The target is the bacterial toxin RelG.

Target sequence: MTWTVEFDDSAAKELRKLDRQAQQEILKYFRERIATNNDPRCFGKPLSQNLTGLWRYRVRDYRMICTIEDHRLVVLVLQVGHRKKIYK

Starting nanobody, numbered sequentially along the chain: QVQLVETGGGLVQPGGSLRLSCTASGYTFSSYPMNWVRQAPGKGLEWLSGINQLGNIIYYVDSVKGRFTISRDNAKNTLYLQMNSLQPDDTAVYFCARSNEGFDRASMDYWGQGTQVTVSS

Here is the predicted structure of the unmutated complex.
């Protein structure tokens, strides 16, 4: 019923490189908006071209690239980074 | 007065399973993220997995993903690690640790004394 957010190892390493406030805001965002009973797609943007099938979430200048695994009710975070550096 | 006590370690054959428990006291368990960390003989600490206050944000290191499952029961003040498909290089002392959000090692402020897991034929 409730969605879980999992961080891939590379995304967790990227998150840990951000300052403490950014980490807390990103985790708060996932806790309050994504890891809920509601469809996580409502807050995300589907990506296209070479990123088709992935979803983007935003917190201030940070972006989180995810895949959504309906069979497990998991949003898997694949990348976390500043908007100027993510998608590389 | 914060106390974390790990149990459930032991000797197991390769391919076997164990479930570790970490019972917390002296603080409001449901207000803090929790983590599992291990130390193999002669090696440094390895952060394996983390779980937030409600159990709905989870992290696994690649080496245990798909084999280990972290969970918590806030009504029982207990953190769990279900370990399946154990191999000899999983042999280590396993610690639970309390942290603040961020799932980083620097935020872990209280640790248990650890429980030994030995995987050997």
């Amino acid at each position: 019923m409730t969605w879980t957010v999992e961080f891939d190892d590379s995304a967790a390493k990227e998150l840990r490189k951000l300052d403490r406030q950014a980490q807390q805001e990103i985790l708060k965002y996932f806790r309050e908006r994504i890891a809920t009973n509601n469809d996580p797609r409502c807050f995300g943007k589907p990506l296209s071209q070479n990123l088709t099938g992935l979803w983007r979430y935003r917190v201030r200048d940070y972006r989180m690239i995810c895949t959504i695994e309906d069979h497990r009710l998991v949003v898997l975070v694949l990348q976390v980074g500043h908007r100027k550096k993510i998608y590389k | 007065q914060v106390q974390l006590v790990e149990t459930g370690g032991g000797l197991v054959q390769p391919g076997g399973s164990l479930r570790l428990s970490c019972t917390a006291s002296g603080y409001t368990f449901s207000s803090y993220p929790m983590n599992w960390v291990r130390q193999a003989p002669g090696k440094g600490l390895e952060w394996l997995s983390g779980i937030n206050q409600l159990g709905n944000i989870i992290y696994y290191v690649d080496s245990v993903k798909g084999r280990f499952t972290i969970s918590r029961d806030n009504a029982k003040n207990t953190l769990y690690l279900q370990m399946n498909s154990l191999q000899p290089d999983d042999t280590a002392v396993y610690f639970c640790a309390r942290s603040n959000e961020g799932f980083d090692r620097a935020s872990m402020d209280y640790w248990g004394q650890g429980t030994q897991v030995t995987v050997s034929s």

All structures and binding effects described here are computed predictions, not measurements.

## Mutant 1: G102L

The swap G102L, in the binder's CDR3, outperforms the starting design in silico. Gly102 only grazes target Leu27, and Leu102 has no lasting contact, but neighbouring Phe103 gains contacts with Ala12, Leu15 and Arg16 on a target helix. Replacing a flexible glycine may help the loop position that ring. This mutant becomes the parent sequence, on which the next swap is made.

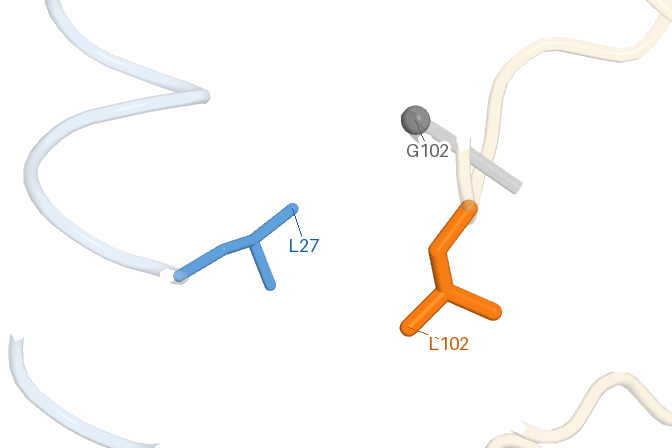
G102L beside target Leu27, with the old binder laid onto the new pose, the old residue gray, the new one orange and the target blue. Only one of the repeated predictions is pictured each time, with dashes for its possible hydrogen bonds; a bond that most other predictions lack is treated as absent in the text.

## Mutant 2: L54D

Predicted binding is stronger with L54D, in CDR2. Leu54 has no consistent partner, whereas Asp54 just reaches target Arg31; elsewhere, binder Lys65 loses contact with target Leu76. A carboxylate near arginine may suit this site better than an unused hydrophobic group, though the contact is marginal. The swap is kept.

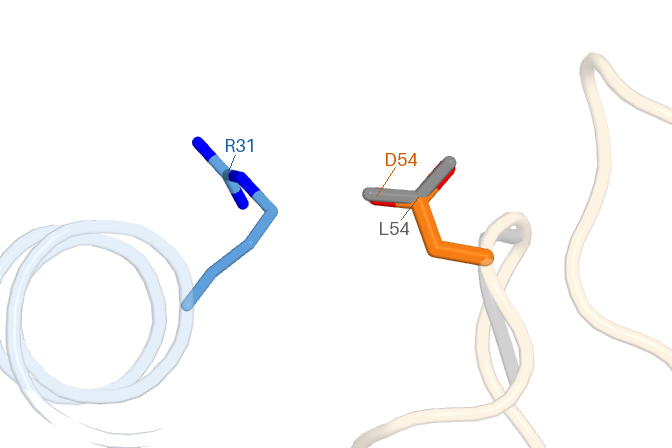
L54D with target Arg31.

## Mutant 3: I57Y

With I57Y in CDR2, the nanobody is far less likely to bind, by the model. Binder Ile57 nestles against target Phe7, Phe30 and Arg31, between a strand and a helix. The mutant cannot be placed reliably on the target, perhaps because tyrosine is too large for that space. Ile57 stays.

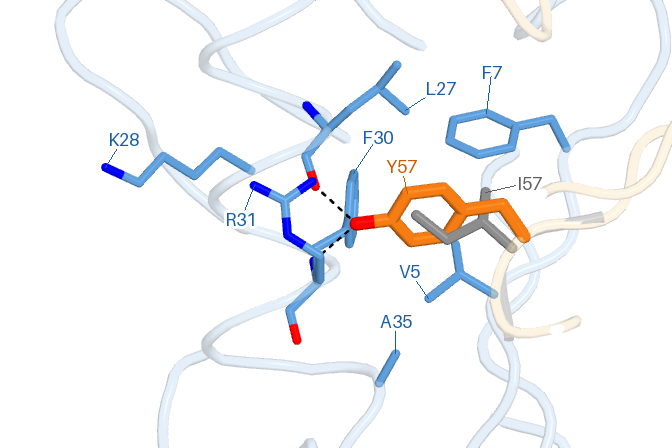
I57Y among target residues including Phe7, Leu27, Phe30 and Arg31.

## Mutant 4: F103M

The modelled interaction gets weaker with F103M, in CDR3. Phe103 covers target Phe7, Ala12, Leu15, Arg16 and Leu27. Methionine loses Arg16 and Leu27, although binder Leu102 picks up the latter. A broad ring probably fills this mostly hydrophobic patch better than a slender chain, and Phe103 is retained.

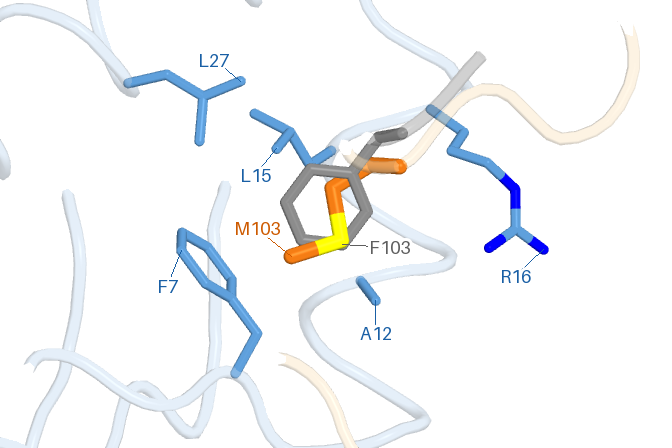
F103M with target Phe7, Ala12, Leu15, Arg16 and Leu27.

## Mutant 5: N56R

N56R, in CDR2, underperforms the parent sequence in silico and is dropped. Asn56 hydrogen-bonds to the backbones of target Val5 and Ala35 and rests against Ala35. Arginine preserves all of this and also reaches target Thr2, so the contacts do not explain the decline.

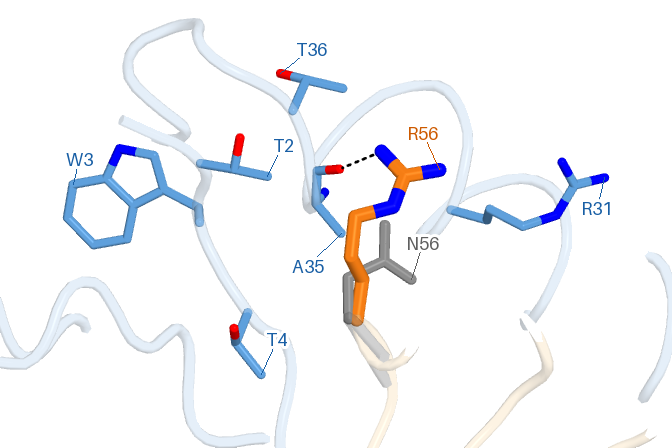
N56R near target residues including Thr2, Thr4, Arg31 and Ala35.

## Mutant 6: I58T

The CDR2 mutant I58T is expected to be a much weaker binder and is set aside. The backbone of Ile58 hydrogen-bonds to that of target Val5 and Phe7, while its side chain lies across Thr4 and Glu6 of the same strand. Threonine keeps the backbone bonds but loses the side-chain contacts, which may matter in this parent sequence.

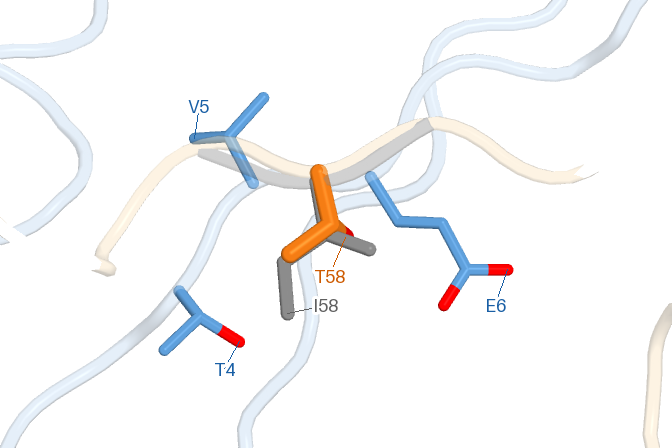
I58T beside target Thr4, Val5 and Glu6.

## Mutant 7: D54E

Predicted binding is weaker after D54E. The longer glutamate makes fuller contact with target Arg31 than aspartate does, binder Lys65 regains target Leu76, and binder Asp62 is no longer near the like charge of target Asp8. These changes look favorable and leave the result unexplained. Asp54 stays.

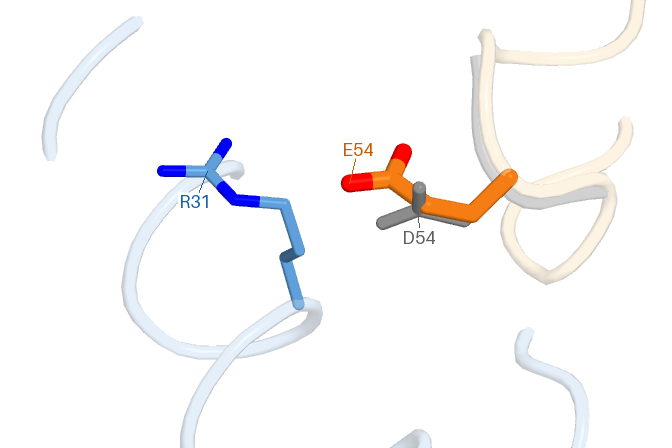
D54E with target Arg31.

## Mutant 8: I58P

By the model, I58P makes binding far less likely. Ile58 pairs with the backbone of target Val5 and Phe7, whereas the mutant yields no trustworthy arrangement of the complex. Proline lacks an amide hydrogen and restricts the backbone, so it probably breaks this strand pairing. The swap is discarded.

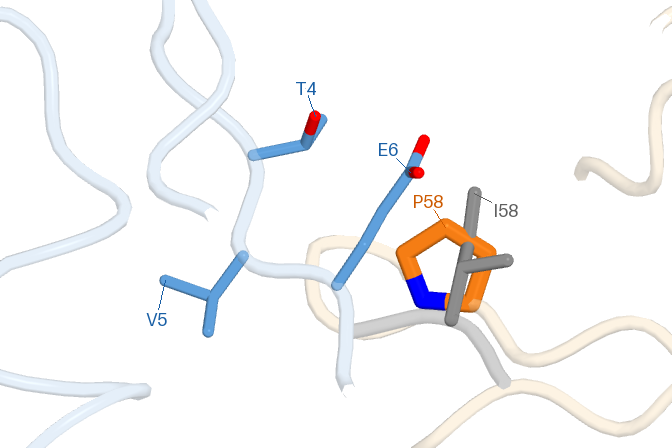
I58P beside target Thr4, Val5 and Glu6.

## Mutant 9: N56I

N56I leaves the modelled interaction about as strong as before. Isoleucine keeps the backbone bond to target Val5 and still touches Ala35, but trades the hydrogen bond to Ala35 for contact with target Arg31. Binder Lys65 also meets target Leu76. The lost bond appears dispensable or compensated, and the parent sequence keeps Asn56.

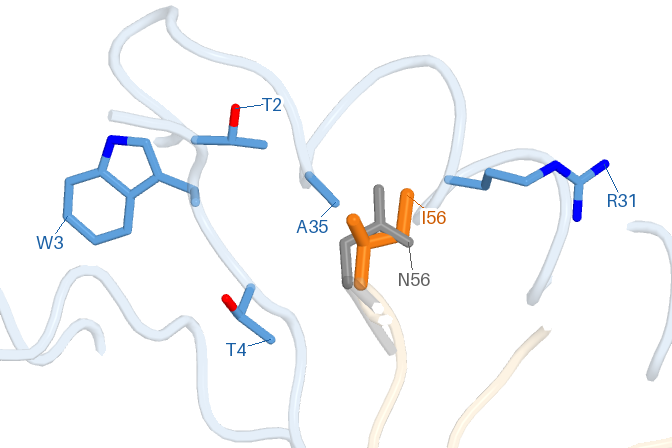
N56I near target residues including Thr4, Arg31 and Ala35.

## Mutant 10: P33A

P33A, in CDR1, is expected to give a stronger binder and is carried forward. Neither proline nor alanine holds a contact with the target, but binder Ile57 gains one with target Val5. The effect is presumably indirect, with the loss of a rigid proline perhaps letting CDR2 settle differently.

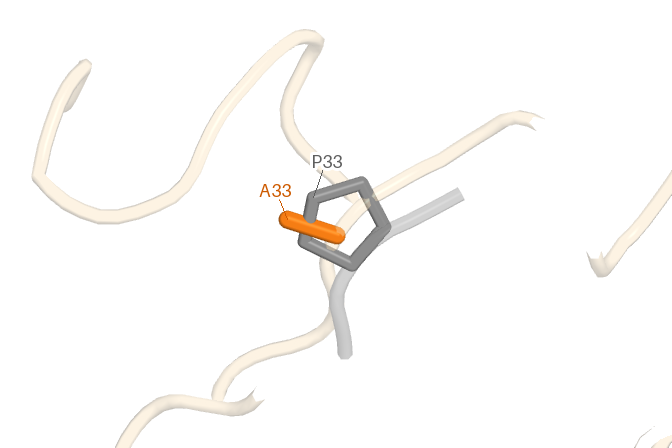
P33A, with no target residue close enough to be drawn.

## Mutant 11: I58T

On the parent sequence that now carries Ala33, I58T leaves predicted binding essentially unchanged. Threonine again keeps the backbone bonds to target Val5 and Phe7 and gives up Thr4 and Glu6. The same swap is very costly alongside Pro33, so Ala33 seems to make the design less dependent on those side-chain contacts. The swap is not adopted.

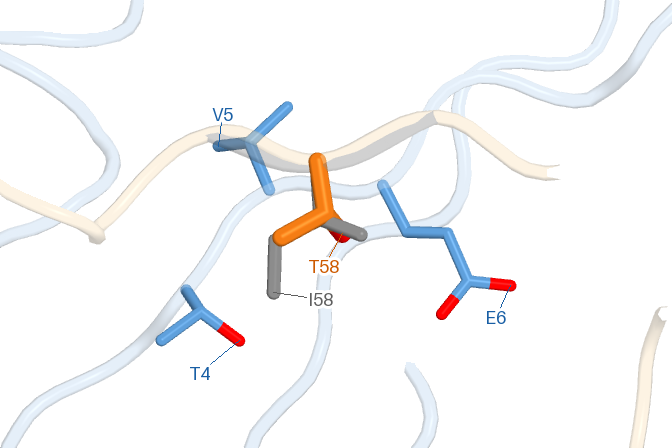
I58T with target Thr4, Val5 and Glu6.

## Mutant 12: I57Y

Repeated in the Ala33 background, I57Y underperforms by a wide margin in silico. Ile57 here touches target Val5, Phe7, Leu27, Phe30 and Arg31, and with tyrosine the binder again has no dependable placement. This supports the idea of a snug hydrophobic pocket without room for a phenol ring. Ile57 remains.

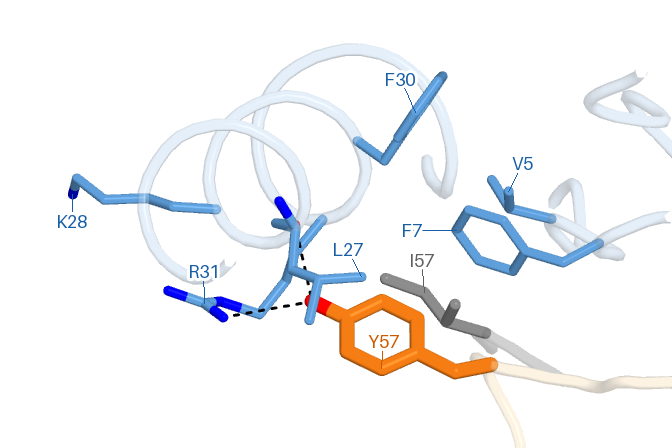
I57Y among target residues including Val5, Phe7, Leu27 and Phe30.

## Mutant 13: Y59R

The CDR2 mutant Y59R is much less likely to bind, by the model, and is dropped. Tyr59 hydrogen-bonds to target Asp9 and leans on both Asp9 and Ala12. Although arginine could in principle pair with the aspartate, the mutant's position on the target is uncertain. The flat ring may matter more here than a complementary charge.

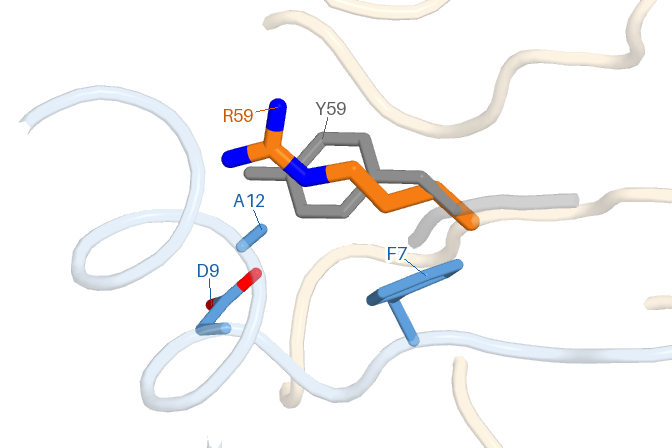
Y59R with target Phe7, Asp9 and Ala12.

## Mutant 14: I58W

The modelled interaction gets stronger with I58W, which enters the parent sequence. Tryptophan keeps the backbone bonds to target Val5 and Phe7 and the contacts with Thr4 and Glu6, and adds a hydrogen bond to Glu6. Its indole plausibly suits this strand by offering both a broad face and an NH donor.

The surroundings shift too. Binder Tyr59 meets target Phe7, while target Asp9 gains a contact from binder Val61 and a hydrogen bond from the backbone of binder Asp62. Binder Asn56 and Tyr59 lose their hydrogen bonds to target Ala35 and Asp9, respectively, and binder Ile57 leaves target Leu27.

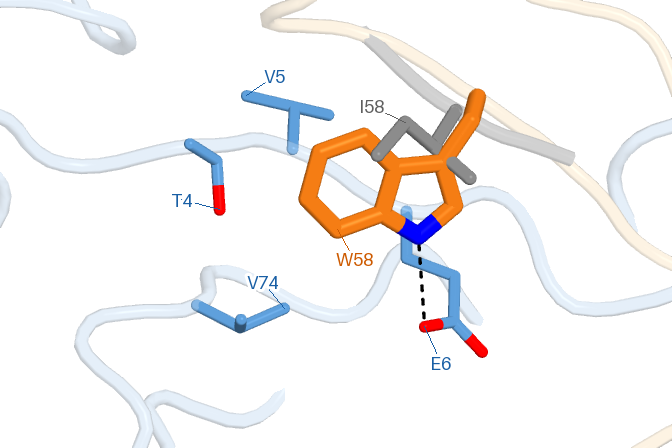
I58W with target Thr4, Val5, Glu6 and Val74.

## Mutant 15: W58E

Predicted binding is far weaker with W58E. Glutamate retains the backbone pairing and the contact with target Thr4, but loses tryptophan's interactions with target Glu6 and puts a negative charge beside it. The surrounding shifts seen with Trp58 are reversed. Repulsion probably compounds the loss of the ring, and the swap is rejected.

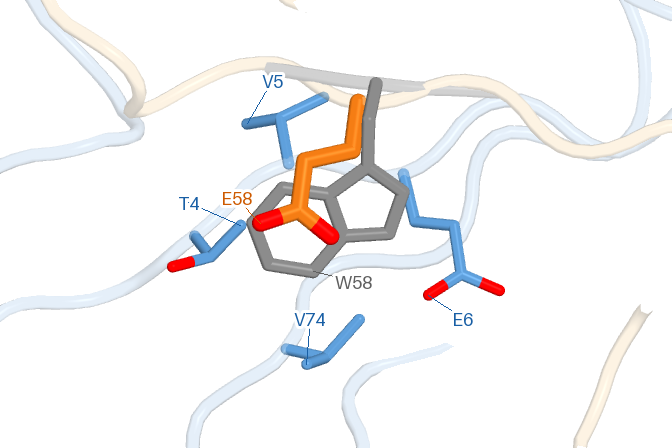
W58E with target Thr4, Val5, Glu6 and Val74.

## Mutant 16: N56D

The N56D mutant is expected to be a weaker binder, so Asn56 stays. Both residues bond to the backbone of target Val5 and touch Ala35, leaving no explanation in the contacts. Because arginine also does worse here while isoleucine is tolerated, the position may prefer an uncharged side chain.

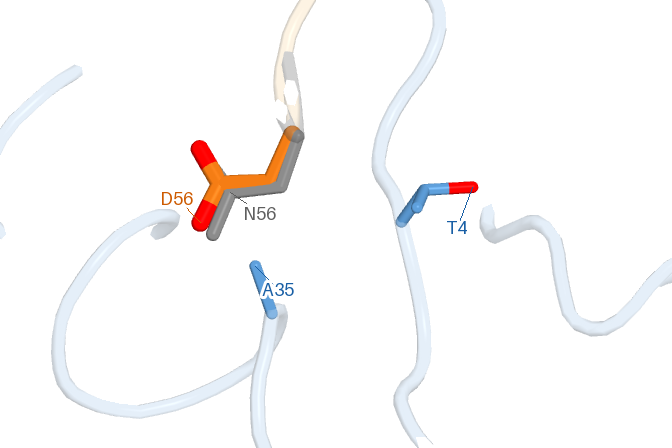
N56D with target Thr4 and Ala35.

## Mutant 17: W58K

In silico, W58K underperforms the parent sequence. Lysine holds the backbone pairing and target Thr4, but loses the contact and hydrogen bond with target Glu6 and forms no salt bridge in their place. The surrounding contacts revert as they do with glutamate. The smaller penalty is consistent with losing the indole without adding repulsion. Trp58 is retained.

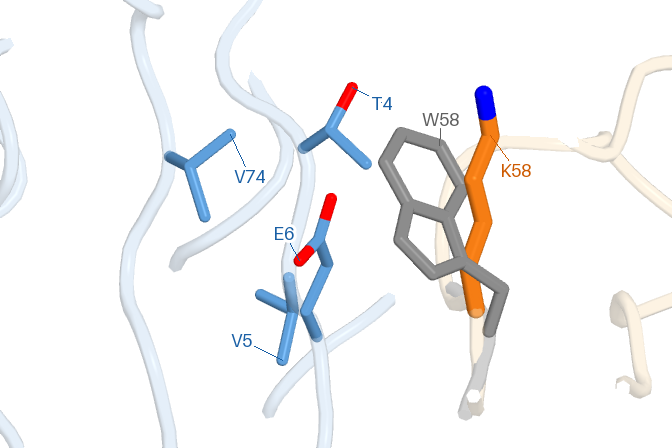
W58K with target Thr4, Val5, Glu6 and Val74.

## Final design and target preferences

The best design combines P33A, L54D, I58W and G102L. It far outperforms the starting nanobody in silico, and its interface is predicted with confidence.

Final sequence: QVQLVETGGGLVQPGGSLRLSCTASGYTFSSYAMNWVRQAPGKGLEWLSGINQDGNIWYYVDSVKGRFTISRDNAKNTLYLQMNSLQPDDTAVYFCARSNELFDRASMDYWGQGTQVTVSS

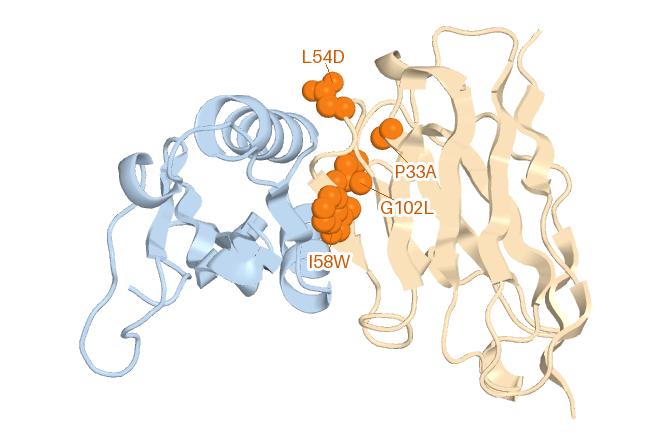
The final complex, with the target pale blue, the binder pale orange and side chains that differ from the start as orange spheres.

The predictions favor a binder whose CDR2 backbone, at positions 56 and 58, pairs with the RelG strand at Val5 and Phe7. Along this stretch they prefer an uncharged residue at 56, a compact hydrophobic isoleucine at 57, tryptophan at 58 over target Thr4 and Glu6, and tyrosine at 59 against target Phe7 and Ala12. In CDR3, they favor the ring of Phe103 on the patch around target Leu15 and Leu27, beside Leu102, which also touches Leu27 in the final model. Framework Lys65 forms salt bridges with target Glu6 and Asp8, though no swap tests it.

At the margins, the model prefers binder Ala33 to proline and Asp54 to leucine or glutamate, despite little or no direct contact. It disfavors tyrosine at 57, proline or glutamate at 58 and arginine at 59 most sharply, and also penalizes arginine or aspartate at 56, lysine at 58 and methionine at 103. Threonine at 58 is tolerated only alongside Ala33, so a swap's predicted effect can depend on the sequence around it.